# Fitting a nanobody to a surface of mixed chemistry

How can one small protein satisfy charged and greasy groups that lie side by side? That was the problem posed by this site on acetyl-CoA carboxylase from Pediococcus argentinicus, possibly represented here by a single domain. Aromatic side chains along its strands sat beside an acidic loop, and covering the rings risked stripping water from the charges.

All structures and outcomes here were computed, with changes in binding inferred from how a prediction rated each interface, and nothing was measured.

Target sequence: MNDDISIIWGRVEQLFKHKYQTMYWIEVYNDRFDDTYNFFFYAKEKFGRQRSIPLHTVKDYHLEHLEGIIDELKKRTQLTIKFGGFDKLYWPKSQKLIQRKASEVE

Starting nanobody: DVQLQASGGGSVQAGGSLRLSCVASQNFVINGRTGWYRQVPGSQRERVALISFDEIEYAGSVEGRFTISRDNAKNSIYLQMNNLKPEDSAVYYCRAGHFLEYWGQGTQVTVSS

In silico complex, binder last:
Amino acid sequence: MNDDISIIWGRVEQLFKHKYQTMYWIEVYNDRFDDTYNFFFYAKEKFGRQRSIPLHTVKDYHLEHLEGIIDELKKRTQLTIKFGGFDKLYWPKSQKLIQRKASEVE
Amino acid sequence: DVQLQASGGGSVQAGGSLRLSCVASQNFVINGRTGWYRQVPGSQRERVALISFDEIEYAGSVEGRFTISRDNAKNSIYLQMNNLKPEDSAVYYCRAGHFLEYWGQGTQVTVSS
């Protein structure tokens, strides 16, 4: 069903090293020009450089498909997921506004 | 702000060559899905050449004539344009997958018959 989630999760597992004093999160960008959702893994050491590492480009450009990927990803990880380029859009199934952060509590 | 700057444009005769460069500001690493786009005034921007992971994609109209490359050491991508045609005249832009809202000013390519 979802080669996208297998690729994304497989790469997150390889990148998430649980290093001391390092913040990790995922960002998803809505490329409205190329009709893709671009996933990136971020790592920021407390006193060091922020790194961005590409995870995957999702070419199936439907919000319902993306919502499914996000739901599955949240089952597998507690990493914060941030969204860029989704201003004023709603998730098709849950009907919730797409926030810049997946959760303000995270 | 995203600060990707395209350069290397200019005027050439048909059949000529140009090499475009795209450089990012400090603290922005050009990685992931990146590439070149172009726009003729009054038309939509179109994809020209993209590089992503291990894949390179070209628009059919430029395949065999244009070559995209990436130099990670210089944090740059390039577009080598050979055998230019008048229909290649446009403003050329580079983009990277992190910052999709800013196109910058681009670089003008003008090909005379």

Numbering runs sequentially along each chain, without an antibody scheme. Mutations are always in the binder, while names such as D34 mean target residues unless marked as the binder's. Each candidate was made from the best design so far, called the working design, and compared with it.

## 1. Positions 33, 50, 95 and 100

We began with R to Q at position 33, L to F at 50, R to L at 95 and L to M at 100. Both arginines formed salt bridges to D34, and the one at 95, in CDR3, also paired with D31. Leucine 50 grazed D34, while leucine 100 rested against Y29 and D31.

Together, these mutations were expected to reduce affinity sharply. No reliable complex emerged. Removing positive charge opposite the aspartates was a plausible cause, though no single mutation could be blamed.

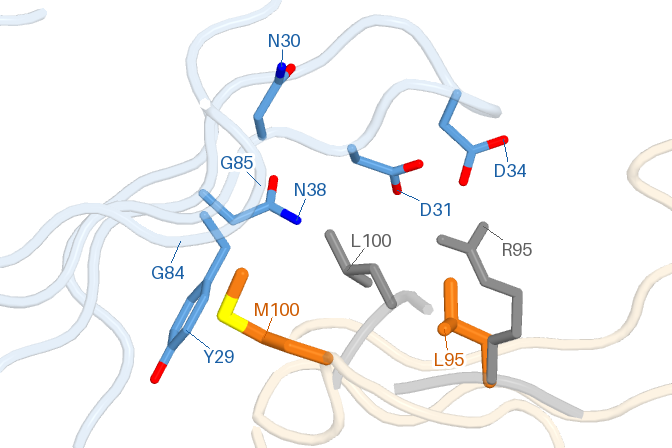
L to M at 100 and R to L at 95 near target Y29, D31 and D34, with old side chains gray, new ones orange and target residues blue. Each close-up shows one of several predicted models, with close polar atoms joined by dashes; the text counts only contacts that most of the models share.

## 2. Positions 33, 53, 97 and 98

Next came R to I at position 33, F to L at 53, G to M at 97 and H to W at 98. The arginine bridged to D34, and the phenylalanine, in CDR2, lay against R11, P54, L55 and H56. The glycine brushed N38 and F40, and the histidine met Y29, F40 and S52.

The predicted outcome was a large drop in affinity, with no trustworthy placement of the binder. Lost charge or added CDR3 bulk could have contributed.

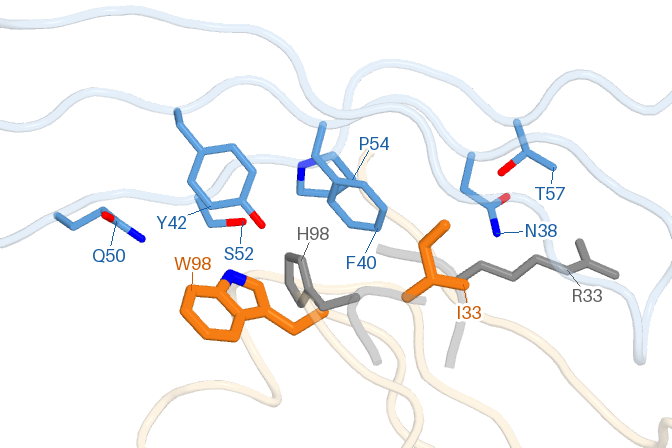
H to W at 98 and R to I at 33 near target N38, F40, Y42 and P54.

## 3. Position 32

This candidate carried only G to F at position 32, in CDR1, where the glycine skimmed P54.

It was expected to reduce affinity greatly, and its binding geometry was uncertain. Perhaps this loop could not accommodate a ring, or needed glycine's flexibility.

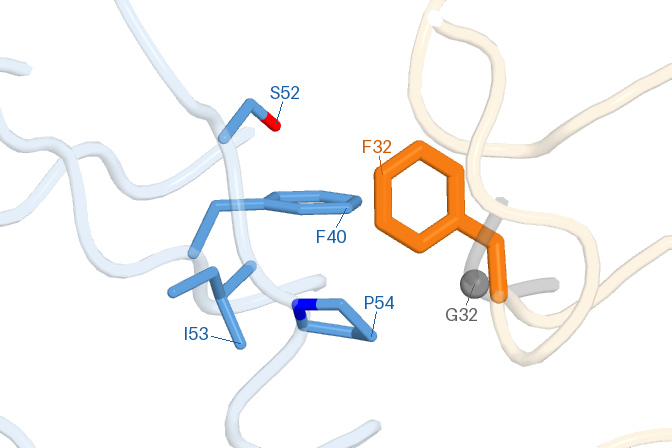
G to F at 32 beside target F40, S52, I53 and P54.

## 4. Positions 33, 52 and 99

Here we had R to K at position 33, S to Y at 52 and F to R at 99. The arginine paired with D34 but sat near the like-charged K59. The serine, in CDR2, just reached T57, and the phenylalanine made no lasting contact.

This combination was expected to enhance affinity, and it became the working design. The lysine bridged to both D31 and D34, while the tyrosine lay against T57 and K59. The new arginine had no steady partner, but the binder's framework R47 gained a hydrogen bond to the F33 backbone. Better charge placement and broader coverage probably helped, in unknown shares.

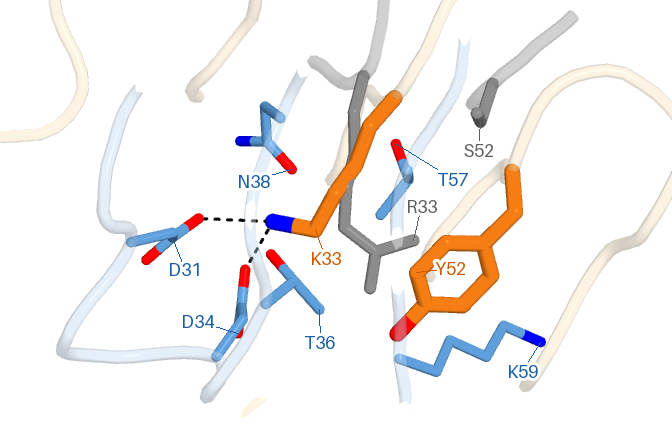
R to K at 33 and S to Y at 52 with target D31, D34, T57 and K59.

## 5. Position 95

The sole mutation was R to Y at position 95, where the arginine bridged to D31 and D34.

Affinity was expected to fall steeply, and no dependable arrangement was found. Tyrosine can donate a hydrogen bond but carries no positive charge, so it probably left the aspartates poorly compensated.

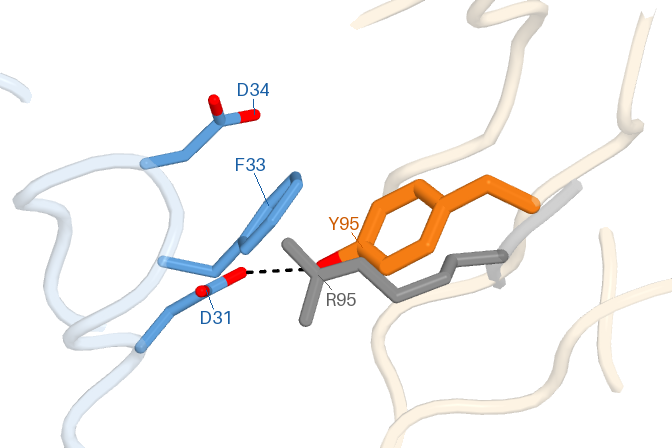
R to Y at 95 facing target D31, F33 and D34.

## 6. Positions 95, 97, 98 and 100

CDR3 received R to Q at position 95, G to L at 97, H to Y at 98 and L to F at 100. The arginine held the aspartate pair, and the glycine grazed F40. The histidine leaned on Y29 and F40, and the leucine on D31.

The set was expected to reduce affinity severely, and it yielded no convincing complex. Neutralizing position 95 might have sufficed, although the larger neighbors could also have interfered.

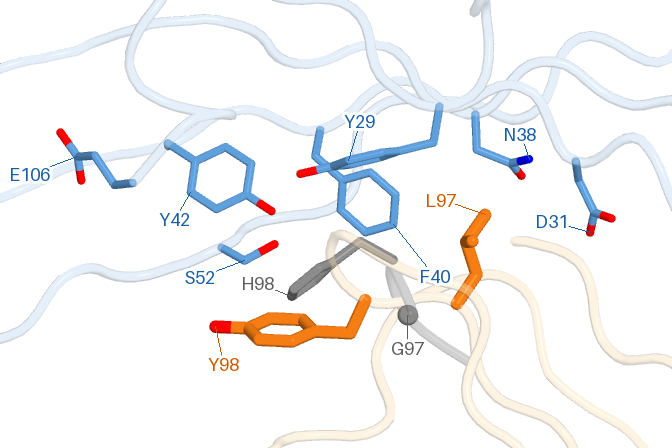
H to Y at 98 and G to L at 97 near target Y29, N38, F40 and Y42.

## 7. Position 52

We turned to Y to N at position 52, whose ring lay against T57 and K59.

A reduction in affinity was expected. The asparagine hydrogen-bonded to T57, and the binder's H98 to Y42. However, the ring's contacts disappeared, along with the binder's R47 bond to F33 and some packing around the aspartates. Small polar contacts apparently could not replace a broad aromatic surface.

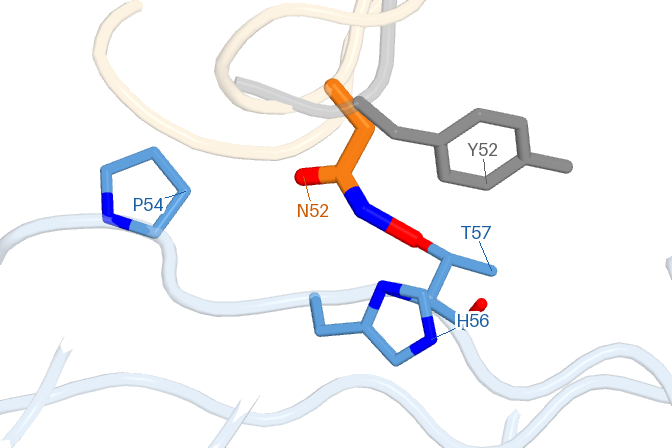
Y to N at 52 beside target P54, H56 and T57.

## 8. Position 98

This candidate had H to T at position 98, where the histidine touched Y29 and F40.

Expected affinity was essentially unchanged, so the working design stayed. Threonine kept the F40 contact and gave up Y29, suggesting that a ring was dispensable here.

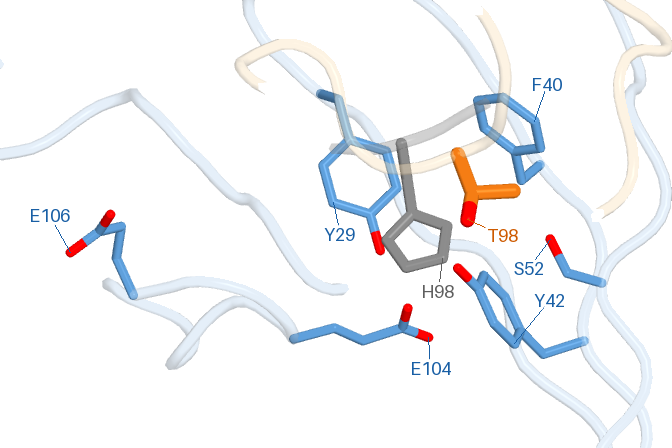
H to T at 98 near target Y29, F40 and Y42.

## 9. Position 50

Next was L to S at position 50, a CDR2 residue in only marginal contact with D34.

The mutation was expected to reduce affinity drastically, and the binder could not be placed reliably. So faint a contact did not explain this. The leucine may have supported neighboring binder side chains.

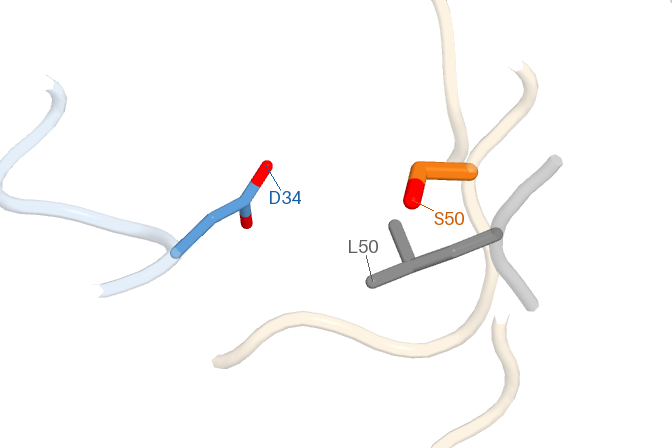
L to S at 50 beside target D34.

## 10. Positions 55, 56, 97 and 100

This candidate combined E to Q at position 55, I to T at 56, G to A at 97 and L to Y at 100. The glutamate formed a salt bridge with K59, and the isoleucine had no steady partner. The glycine brushed F40, and the leucine rested on D31.

Enhanced affinity was expected, and all four mutations entered the working design. Neither new CDR2 residue made a lasting contact. The alanine lightly touched D31, N38 and F40, and the tyrosine grazed E104, while the binder's R45 and R47 lost contacts with F33. These contacts did not explain the gain.

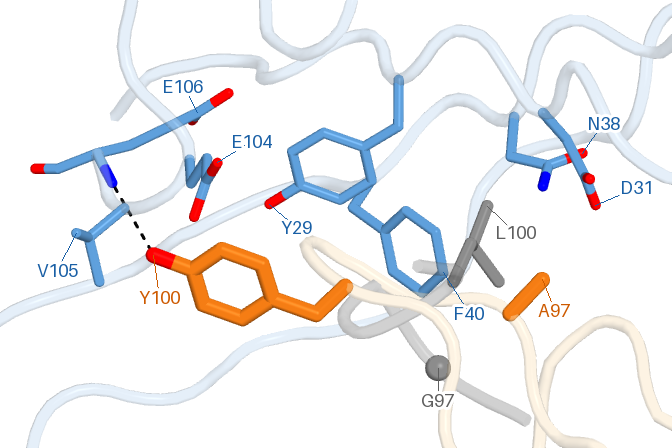
L to Y at 100 and G to A at 97 near target D31, N38, F40 and E104.

## 11. Positions 50, 53, 57 and 100

Then came L to D at position 50, F to L at 53, E to D at 57 and Y to A at 100. The leucine grazed D34, the phenylalanine spanned R11 and P54 through H56, the glutamate paired with K59, and the tyrosine skimmed E104.

The candidate was expected to reduce affinity. Aspartate 57 preserved the K59 bridge, but leucine 53 reached only P54. Aspartate 50 put negative charge beside D34, and the binder's R47 lost its bridge there. Repulsion and thinner packing may have outweighed the new backbone hydrogen bonds made by the binder's Y52.

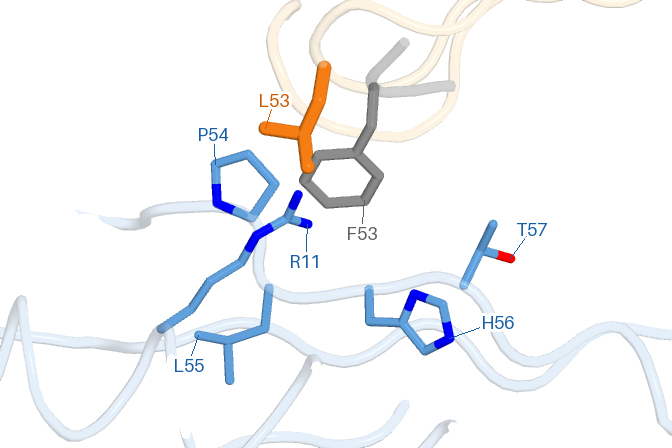
F to L at 53 among target R11, P54, L55 and H56.

## 12. Position 32

G to F at position 32 returned in the current background, where the glycine still skimmed P54.

This time it was expected to enhance affinity, and it was carried forward. The ring only brushed F40 and P54, but its neighbors rearranged. The binder's N31 traded P54 packing for hydrogen bonding with S52, and its K33 gained a hydrogen bond to T36. The benefit therefore seemed indirect, perhaps a better seating of CDR1 that the mutations adopted since candidate 3 had made possible.

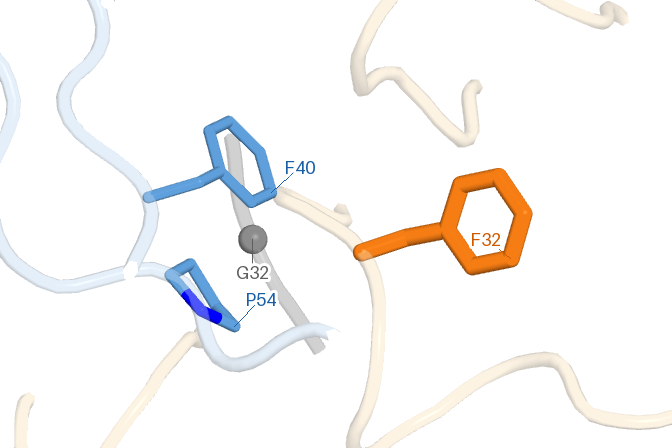
G to F at 32 beside target F40 and P54.

## 13. Positions 52, 53, 95 and 99

The mutations were Y to L at position 52, F to M at 53, R to W at 95 and R to Y at 99. By now the tyrosine covered P54, H56 and T57 and hydrogen-bonded to T57, while the phenylalanine met R11, L15 and I53. Arginine 95 held the aspartates and touched F33, and arginine 99 paired with E27 and lay against Y29.

A large loss of affinity was expected. No credible complex was predicted, plausibly because charge pairing and aromatic packing were removed together.

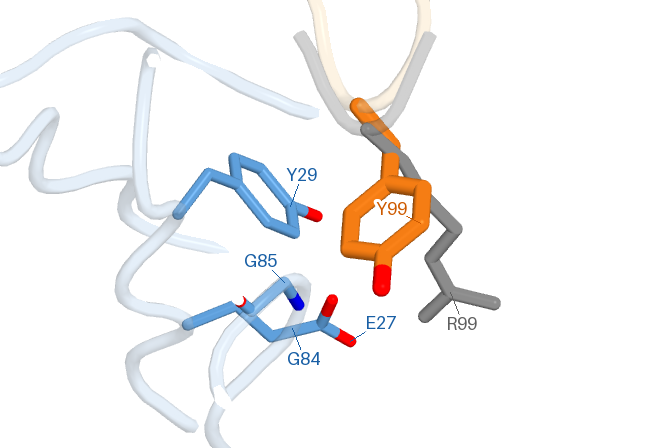
R to Y at 99 near target E27, Y29, G84 and G85.

## 14. Position 98

We revisited H to T at position 98, where the histidine now rested on F40 alone.

Affinity was expected to stay about level, and the histidine was retained. Threonine again met F40, suggesting that a modest side chain could supply this contact.

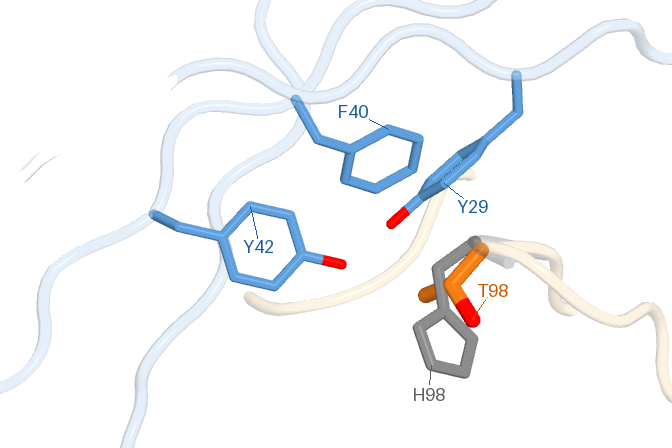
H to T at 98 with target Y29, F40 and Y42.

## 15. Positions 31, 55 and 98

This candidate joined N to T at position 31, Q to M at 55 and H to Y at 98. The asparagine hydrogen-bonded with S52, the glutamine now did so with R11, and the histidine touched F40.

These mutations were expected to reduce affinity substantially. The binder shifted, leaving the threonine just brushing P54 and the methionine without a steady partner, though the tyrosine kept F40. The binder's F32 gained packing, but its K33 lost the bond to T36. The missing hydrogen bonds may have helped fix the binder's orientation.

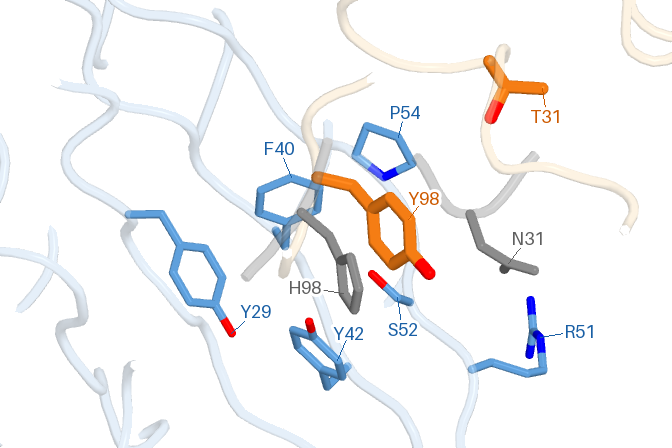
H to Y at 98 and N to T at 31 near target F40, Y42, S52 and P54.

## 16. Positions 33, 52, 53 and 98

Here were K to P at position 33, Y to L at 52, F to P at 53 and H to T at 98. The lysine paired with D31 and D34 and hydrogen-bonded to T36 and N38. The tyrosine covered P54, H56 and T57, the phenylalanine met R11, L15 and I53, and the histidine touched F40.

Lower affinity was expected. In a shifted complex, proline 33 met F40, the leucine met T57 and K59, proline 53 met H56, and the threonine grazed Y29 and F40. The binder's N31 also let go of S52. The new nonpolar contacts probably could not make up for the lost polar network.

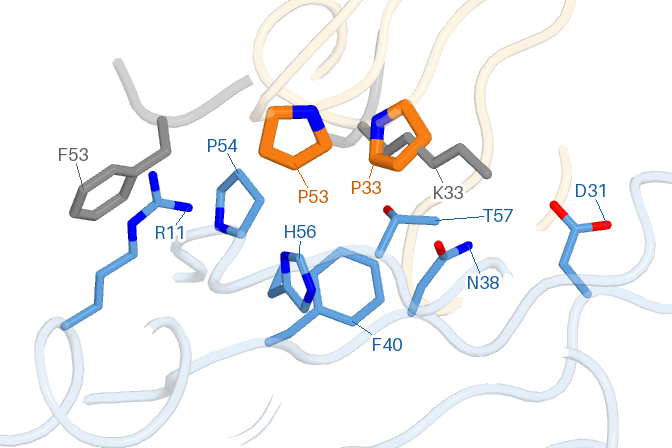
K to P at 33 and F to P at 53 near target R11, D31, F40 and H56.

## 17. Positions 30, 32, 53 and 99

This candidate carried I to S at position 30, F to H at 32, F to P at 53 and R to F at 99. The isoleucine skimmed S52 through P54, and phenylalanine 32 brushed F40 and P54. Phenylalanine 53 met R11, L15 and I53, while the arginine engaged E27 and Y29.

Affinity was expected to decline markedly. The binder moved, and neither the serine nor the proline made steady contact, though the histidine still brushed F40 and P54. The new phenylalanine lay against Y29, G84 and G85 but could not pair with E27. The binder's N31 and R47 also lost their bonds to S52 and D34, so the damage was probably widely shared.

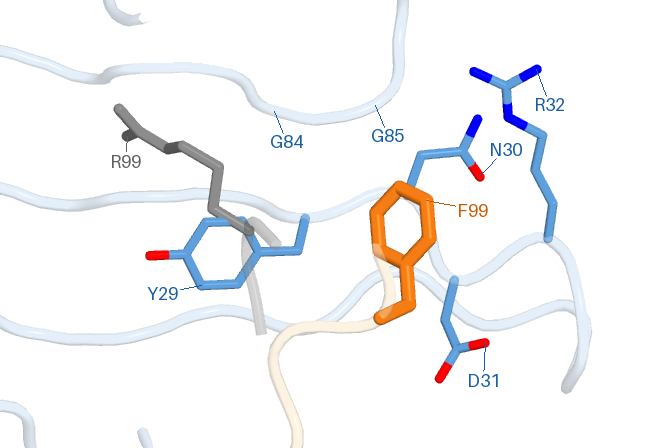
R to F at 99 near target Y29, D31, G84 and G85.

## What the predictions favored

The best design was candidate 12, which accumulated the mutations of candidates 4, 10 and 12. It had a confidently modelled interface and was expected to enhance affinity greatly over the start.

Final nanobody: DVQLQASGGGSVQAGGSLRLSCVASQNFVINFKTGWYRQVPGSQRERVALIYFDQTEYAGSVEGRFTISRDNAKNSIYLQMNNLKPEDSAVYYCRAAHRYEYWGQGTQVTVSS

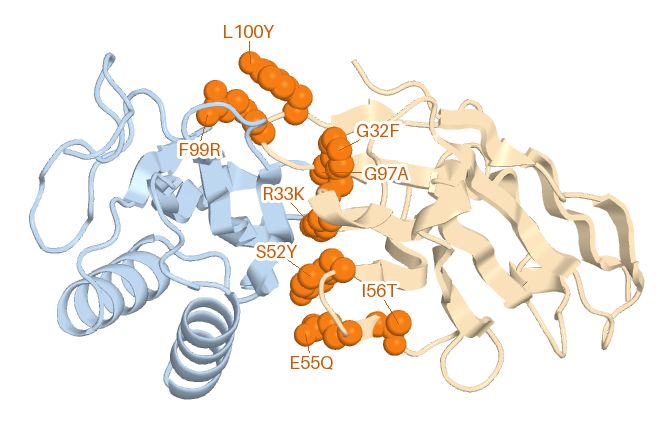
The final complex, with the target pale blue, the binder pale orange and side chains that differ from the start shown as orange spheres.

The predictions favored positive charge facing D31 and D34, supplied by the binder's R95 and K33, with its R47 also pairing with D34. Every candidate that replaced the arginine at 95 fared far worse. The binder's framework Y37, R45 and W103 gathered around F33, while its R99 and E57 complemented E27 and K59.

Along the strands and neighboring helix, the favored binder had aromatic side chains at 52 and 53 and hydrogen-bonding amides at 31 and 55. Of these, only position 52 was tested alone. Phenylalanine at 32 helped in the later background only, and position 98 accepted histidine or threonine against F40.

The predictions argued against removing positive charge from the acidic loop's partners, shrinking the CDR2 rings, or making position 50 small and polar or acidic. That leucine hardly reached the target, yet replacing it with serine alone was expected to cost a great deal of affinity.